Interviewer: Which surface of the target does this binder cover?

Designer: A mostly helical face of a STAS domain-containing protein from Enterobacterales, where aromatic and aliphatic side chains lie among polar and charged ones. The binder is a helical miniprotein of 63 residues. Every structure and effect on binding here is computed, not measured.

Interviewer: The target sequence is: MSASLRFEKKGDTLFFQGSLDRETLLPAWQQRKTLLADINSIDISALDHIDSTGLALFVHYKAQVEAENRPLKIIGVSERFQTLITLYDLDNIMNIA

The starting binder, our first template, is: NEVLRIAARLAREFMRGGFSESEKEVVFAMLSTVLRMLARERGYSDAEIEDMVRQLRAEVEAQ

Predicted complex (target, then binder):
């Protein structure tokens, strides 16, 4: 059974649902300019699965938005995602609240 | 070099199942961003960072 990723903007928040991994990330990468326009936060509370490719995607998202002098918060962080952040020494960069 | 080791470890995780050439470019773009952010946090110079990015590309292309 194939994993799937869903994402949509509601107001100033970008929501992700489902599984984010190397098999599902490409549309989110390809649409990054549009998805990241005018948002202040990303809510990942509905992600069932994330791996290191998903972590790298969100690091890139954060860098892209911050290059435009806008802060970006990532909320709804799971223990799994926090473990990945710590594993790759990204705590300071990701600044999860 | 600890920053390069972190980025290379991520690259090896990404590549365990093999990637097409187009996927390698996406992987490299994401990983170079991770590497640059970590290196800047650690106070590396621009010249050092660009050298690390070259090494990361070699690691990604070797997959």
């Amino acid at each position: 059974m194939s994993a799937s990723l869903r994402f949509e903007k509601k107001g100033d928040t970008l929501f992700f649902q489902g599984s984010l991994d190397r098999e599902t990330l490409l549309p989110a990468w390809q649409q990054r300019k549009t998805l990241l326009a005018d948002i202040n936060s990303i809510d990942i509370s509905a992600l069932d699965h994330i791996d290191s490719t998903g972590l790298a995607l969100f690091v890139h998202y954060k860098a892209q938005v911050e290059a435009e002098n806008r802060p970006l918060k990532i909320i709804g962080v799971s223990e799994r995602f926090q473990t990945l952040i710590t594993l790759y020494d990204l705590d300071n960069i990701m600044n999860i609240a | 070099n600890e920053v390069l080791r972190i980025a290379a470890r991520l690259a090896r995780e990404f590549m365990r199942g093999g990637f097409s050439e187009s996927e390698k470019e996406v992987v490299f773009a994401m990983l170079s961003t991770v590497l640059r952010m970590l290196a800047r946090e650690r106070g590396y110079s621009d010249a050092e960072i660009e050298d690390m990015v070259r090494q990361l590309r070699a690691e990604v292309e070797a997959q």

Would you expect F14I to loosen this binder's hold on the target?

Designer: No, it is predicted to tighten it greatly. In the binder's first helix, phenylalanine lies against target S52, T53 and A56. Isoleucine keeps the first two, and binder L10 now reaches S52 too. A smaller, nonaromatic side chain may fit better here. This variant becomes the template.

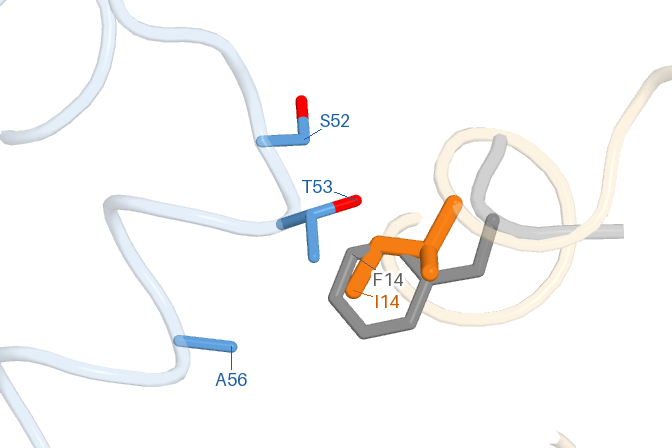
F14I beside target S52, T53 and A56, with the old side chain gray, the new one orange and target residues blue. Dashes in these pictures mark polar contacts in a single prediction; the discussion ignores those that don't recur across predictions.

Interviewer: Is binding lost with M15A, V26I and M37L together?

Designer: No, the prediction is a gain. Binder position 15 still only grazes target R22, position 26 stays against target W29, and position 37 keeps target I93 while leaving A63. Binder I14 adds a backbone hydrogen bond to target R22. No single substitution can take the credit, and all three enter the template.

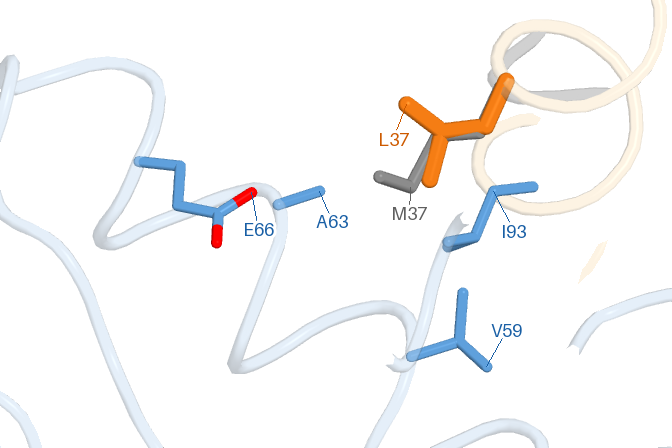
M37L with target V59, A63, E66 and I93.

Interviewer: If the G18D variant were built, would it beat the template at binding?

Designer: Probably not; they are predicted to be even. This loop residue hydrogen-bonds to target R22 through its backbone, which aspartate can also do. The template keeps glycine.

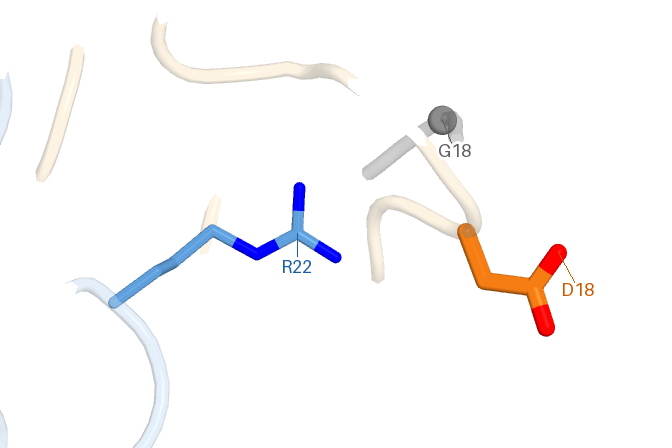
G18D with target R22.

Interviewer: Is E23D harmful or helpful?

Designer: Neither, by the prediction. Glutamate in the binder's second helix forms a salt bridge with target R22, and the shorter aspartate loses it, suggesting that the bridge contributes little. E23 stays.

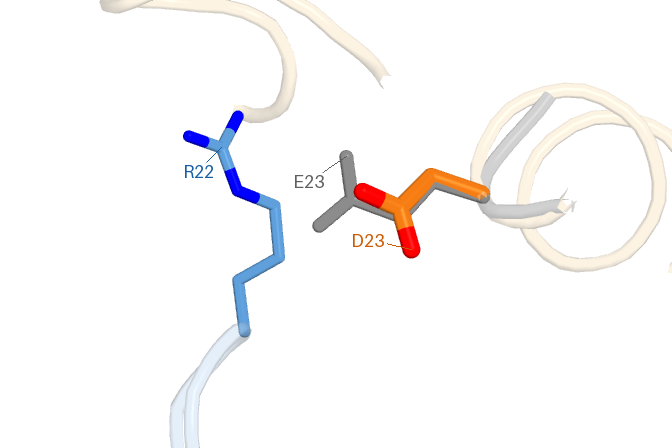
E23D with target R22.

Interviewer: In the model, does L31P tighten or loosen the complex?

Designer: It loosens it severely. Leucine only brushes target A56, and proline makes no lasting contact, while binder I14 slips off target S52. Proline lacks the amide hydrogen that a helix uses, so it probably distorts the second helix. Leucine stays.

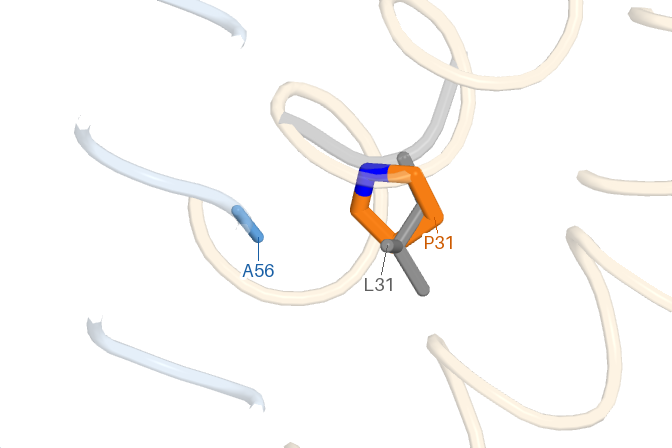
L31P with target A56.

Interviewer: Would you expect L38P to loosen the hold?

Designer: Yes, the predicted hold is far weaker. Leucine, further along that helix, nestles against target D89, L90 and I93. Proline retains only I93, and binder E41 loses its hydrogen bond to target N92. Lost packing and helix strain may both contribute, and the variant is dropped.

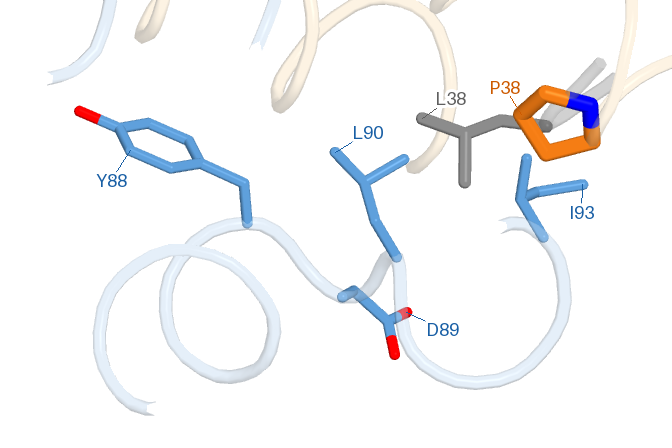
L38P with target Y88, D89, L90 and I93.

Interviewer: Is binding lost with D51E?

Designer: No, predicted binding is preserved. This position is in the binder's third helix, and neither acidic side chain has steady contact with the target. The template is unchanged.

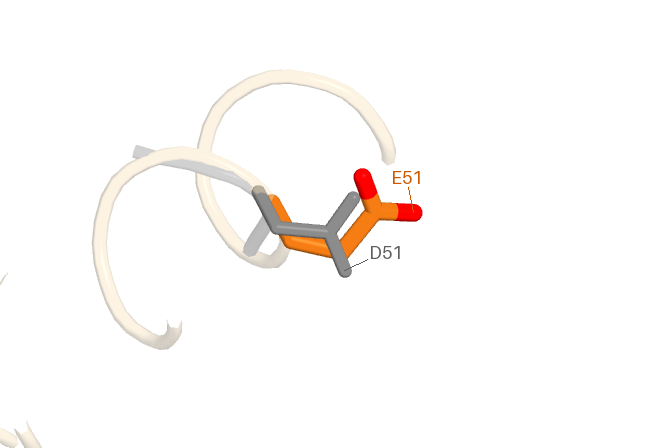
D51E, with no target residue near enough to draw.

Interviewer: Would an A62S variant, once built, outdo the template?

Designer: Probably not; they are expected to bind about equally. Neither residue engages the target from this end of the third helix. Binder E13 picks up target S52, without evident benefit, so alanine remains.

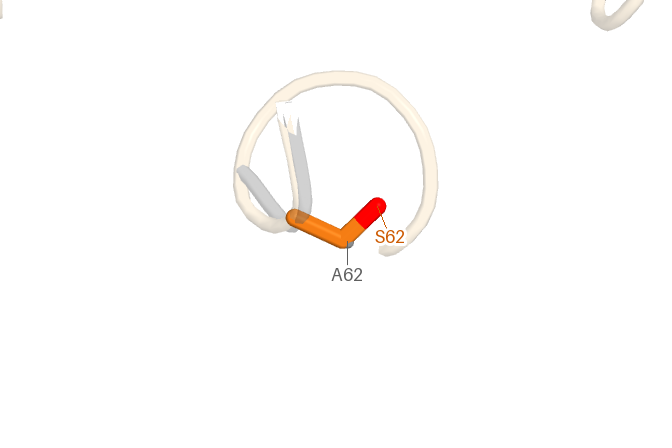
A62S, with no target residue near enough to draw.

Interviewer: Is F19M harmful or helpful?

Designer: Helpful, according to the prediction. Phenylalanine in the binder's loop rests against target R22, whereas methionine hardly reaches it. The contacts don't explain the gain. F19M joins the template.

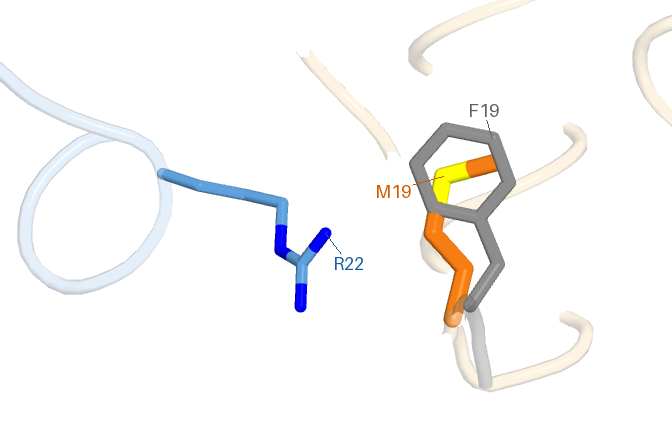
F19M with target R22.

Interviewer: Do A11L, L37D and L38K together tighten or loosen the modelled complex?

Designer: They loosen it. Binder position 11 has no steady target contact either way, and D37 still meets target I93. Binder K38 keeps target L90 and I93, and forms a salt bridge with D89 and a hydrogen bond to its backbone. Placing charges against a hydrophobic patch plausibly costs more than those bonds return, though the substitutions aren't separated. None is kept.

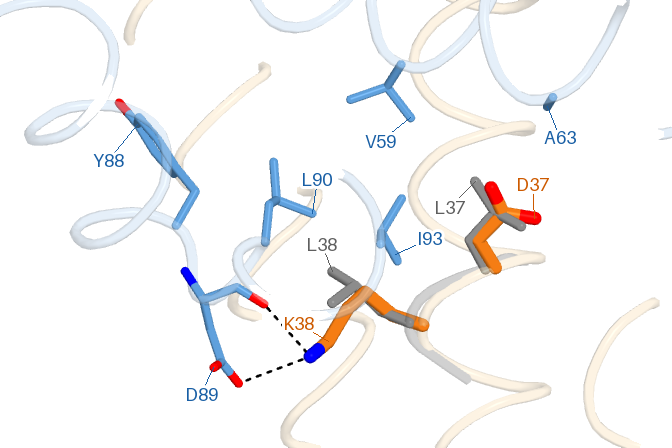
L38K and L37D with target V59, A63, Y88, D89, L90 and I93.

Interviewer: Would you expect T33H to loosen the binder's grip?

Designer: Yes, and by a lot in the model. Threonine, midway along the second helix, touches target H60 and hydrogen-bonds to it. Histidine does both and also reaches target A63, so lost contacts are not the explanation. Its ring may be too bulky here. Threonine stays.

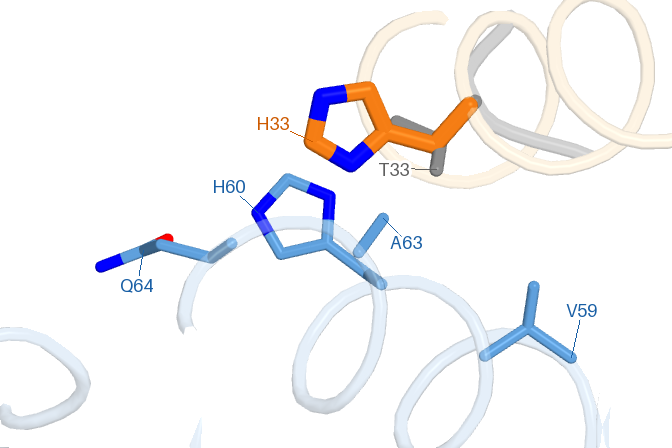
T33H with target V59, H60, A63 and Q64.

Interviewer: Is binding lost with A29E?

Designer: No, it is predicted to hold steady. Alanine in the second helix sits against target W29. Glutamate keeps that contact, reaches target H60 and forms a salt bridge with target R32. The cost of shedding water from the charges may cancel the benefit. The template retains alanine.

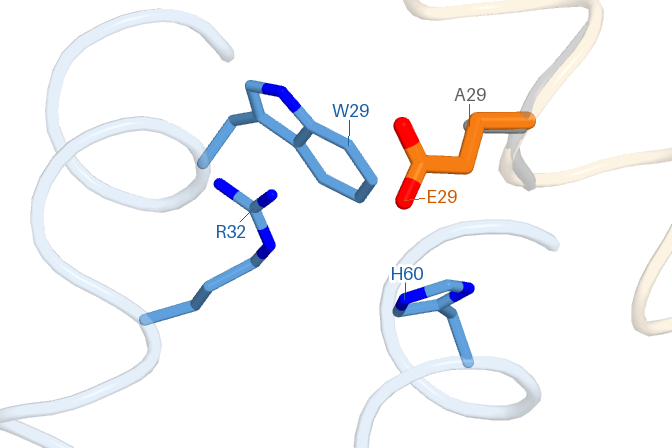
A29E with target W29, R32 and H60.

Interviewer: Assuming the L10F variant were built, would it beat the template?

Designer: Probably not; the prediction puts them level. Leucine in the first helix contacts target S52 and Y88, and phenylalanine adds L55 and A56. However, binder I6 leaves target D89, and binder R9 loses its hydrogen bond to the backbone of target L87. It looks like an even trade, and leucine stays.

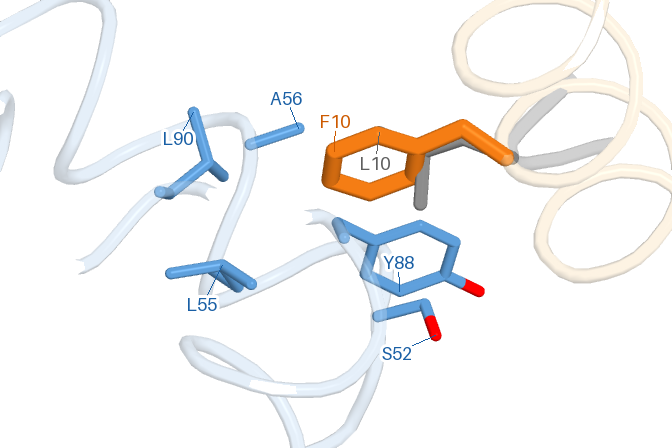
L10F with target S52, L55, A56, Y88 and L90.

Interviewer: Is the combination of A15Y, G18A and M19Y harmful or helpful?

Designer: Harmful, the model suggests. Binder Y15 finds no steady partner, and Y19 leans on target R22, but binder residues 16 and 18 lose their backbone hydrogen bonds to that arginine. Binder I6 and R9 also lose packing against target D89 and Y88, respectively. The larger side chains may reshape the loop, though no single one can be blamed. The template stands.

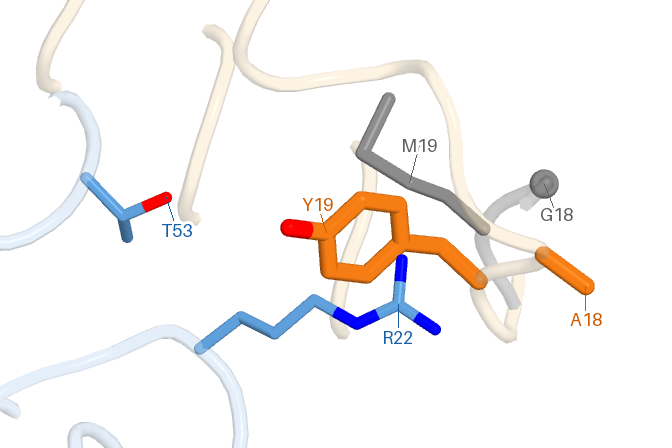
G18A and M19Y with target R22 and T53.

Interviewer: In the model, does I14M tighten or loosen the complex?

Designer: Neither; it is about the same. Methionine keeps the backbone hydrogen bond to target R22 and the contacts with S52 and T53, and adds A56. Phenylalanine also touches A56, so its drawback seems to be the rigid ring rather than that contact. Isoleucine remains.

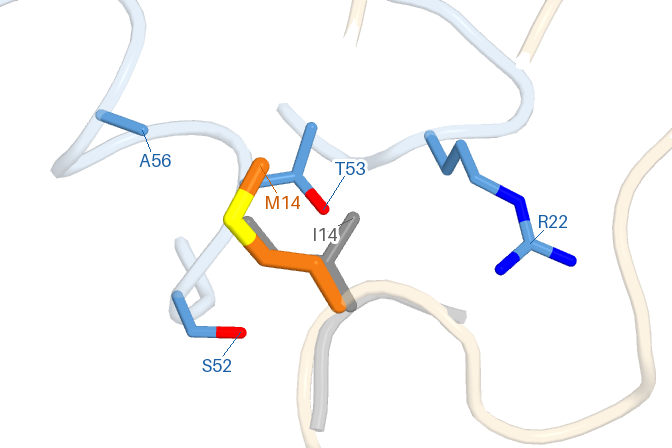
I14M with target R22, S52, T53 and A56.

Interviewer: Would you expect M30V, L37G and L38I together to loosen the hold?

Designer: Yes, predicted binding falls sharply. Binder M30 spans target L25, W29, A56 and L57, while the shorter valine reaches only W29 and A56. Binder G37 scarcely meets target I93, I38 no longer touches target D89, and binder R42 loses its salt bridge to D89. Thinner packing and a helix made more flexible by glycine are likely causes, but their shares are unknown. All three are discarded.

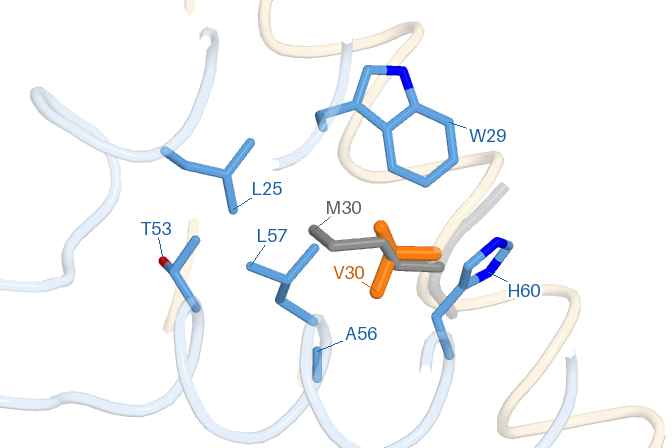
M30V with target L25, W29, T53, A56, L57 and H60.

Interviewer: Is binding lost with L10R?

Designer: Yes, computed binding declines steeply. Arginine keeps target Y88 but loses S52. Binder I6 comes away from target Y88 and D89, and binder R9 loses its bond to target L87. Since phenylalanine is tolerated here, charge seems a likelier problem than size. Leucine stays.

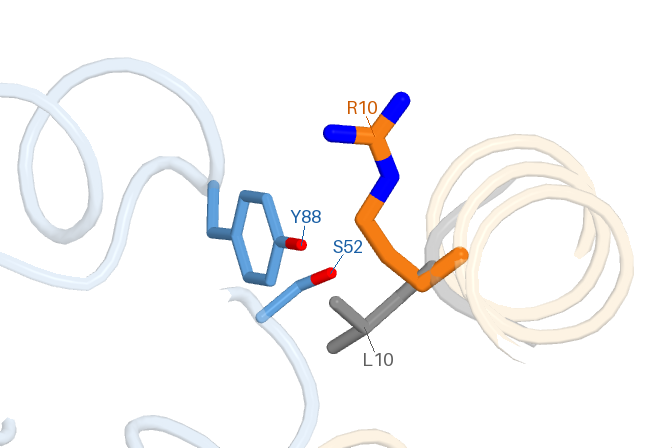
L10R with target S52 and Y88.

Interviewer: Which variant comes out best overall?

Designer: The one carrying F14I, M15A, F19M, V26I and M37L. It is predicted to bind far better than the start, and its interface is modelled with confidence.

Its sequence is: NEVLRIAARLAREIARGGMSESEKEIVFAMLSTVLRLLARERGYSDAEIEDMVRQLRAEVEAQ

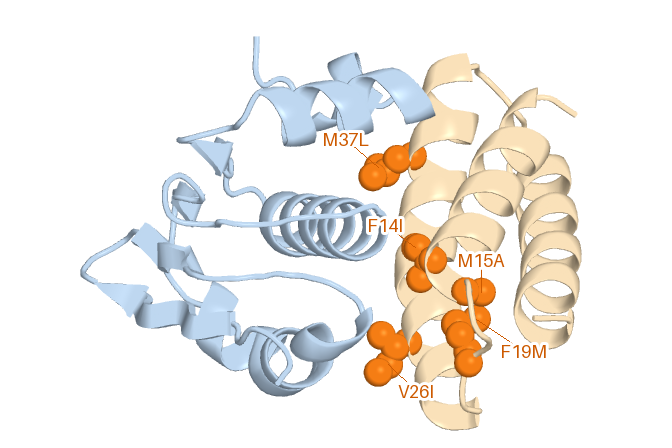
The whole final complex, with the target pale blue, the binder pale orange and side chains that differ from the start as orange spheres.

Interviewer: So what does this target want from a binder?

Designer: The predictions favor hydrophobic packing from two intact helices. On the first, binder position 14 suits isoleucine or methionine against target S52 and T53, and position 10 suits leucine or phenylalanine beside target Y88. On the second, they favor threonine over histidine at 33, facing target H60. They also favor methionine at 30, reaching target L25, W29, A56 and L57, and leucines at 37 and 38 over target I93, though that evidence comes mostly from combined substitutions.

In the binder's loop, methionine does better than phenylalanine at 19, and the backbone hydrogen bonds to target R22 appear worth preserving. Salt bridges from binder positions 23 and 29 make little predicted difference, as do mild changes in the third helix. The predictions argue against proline in the second helix, phenylalanine at 14 and arginine at 10, and, less directly, against charges at 37 and 38 or smaller side chains at 30 and 37.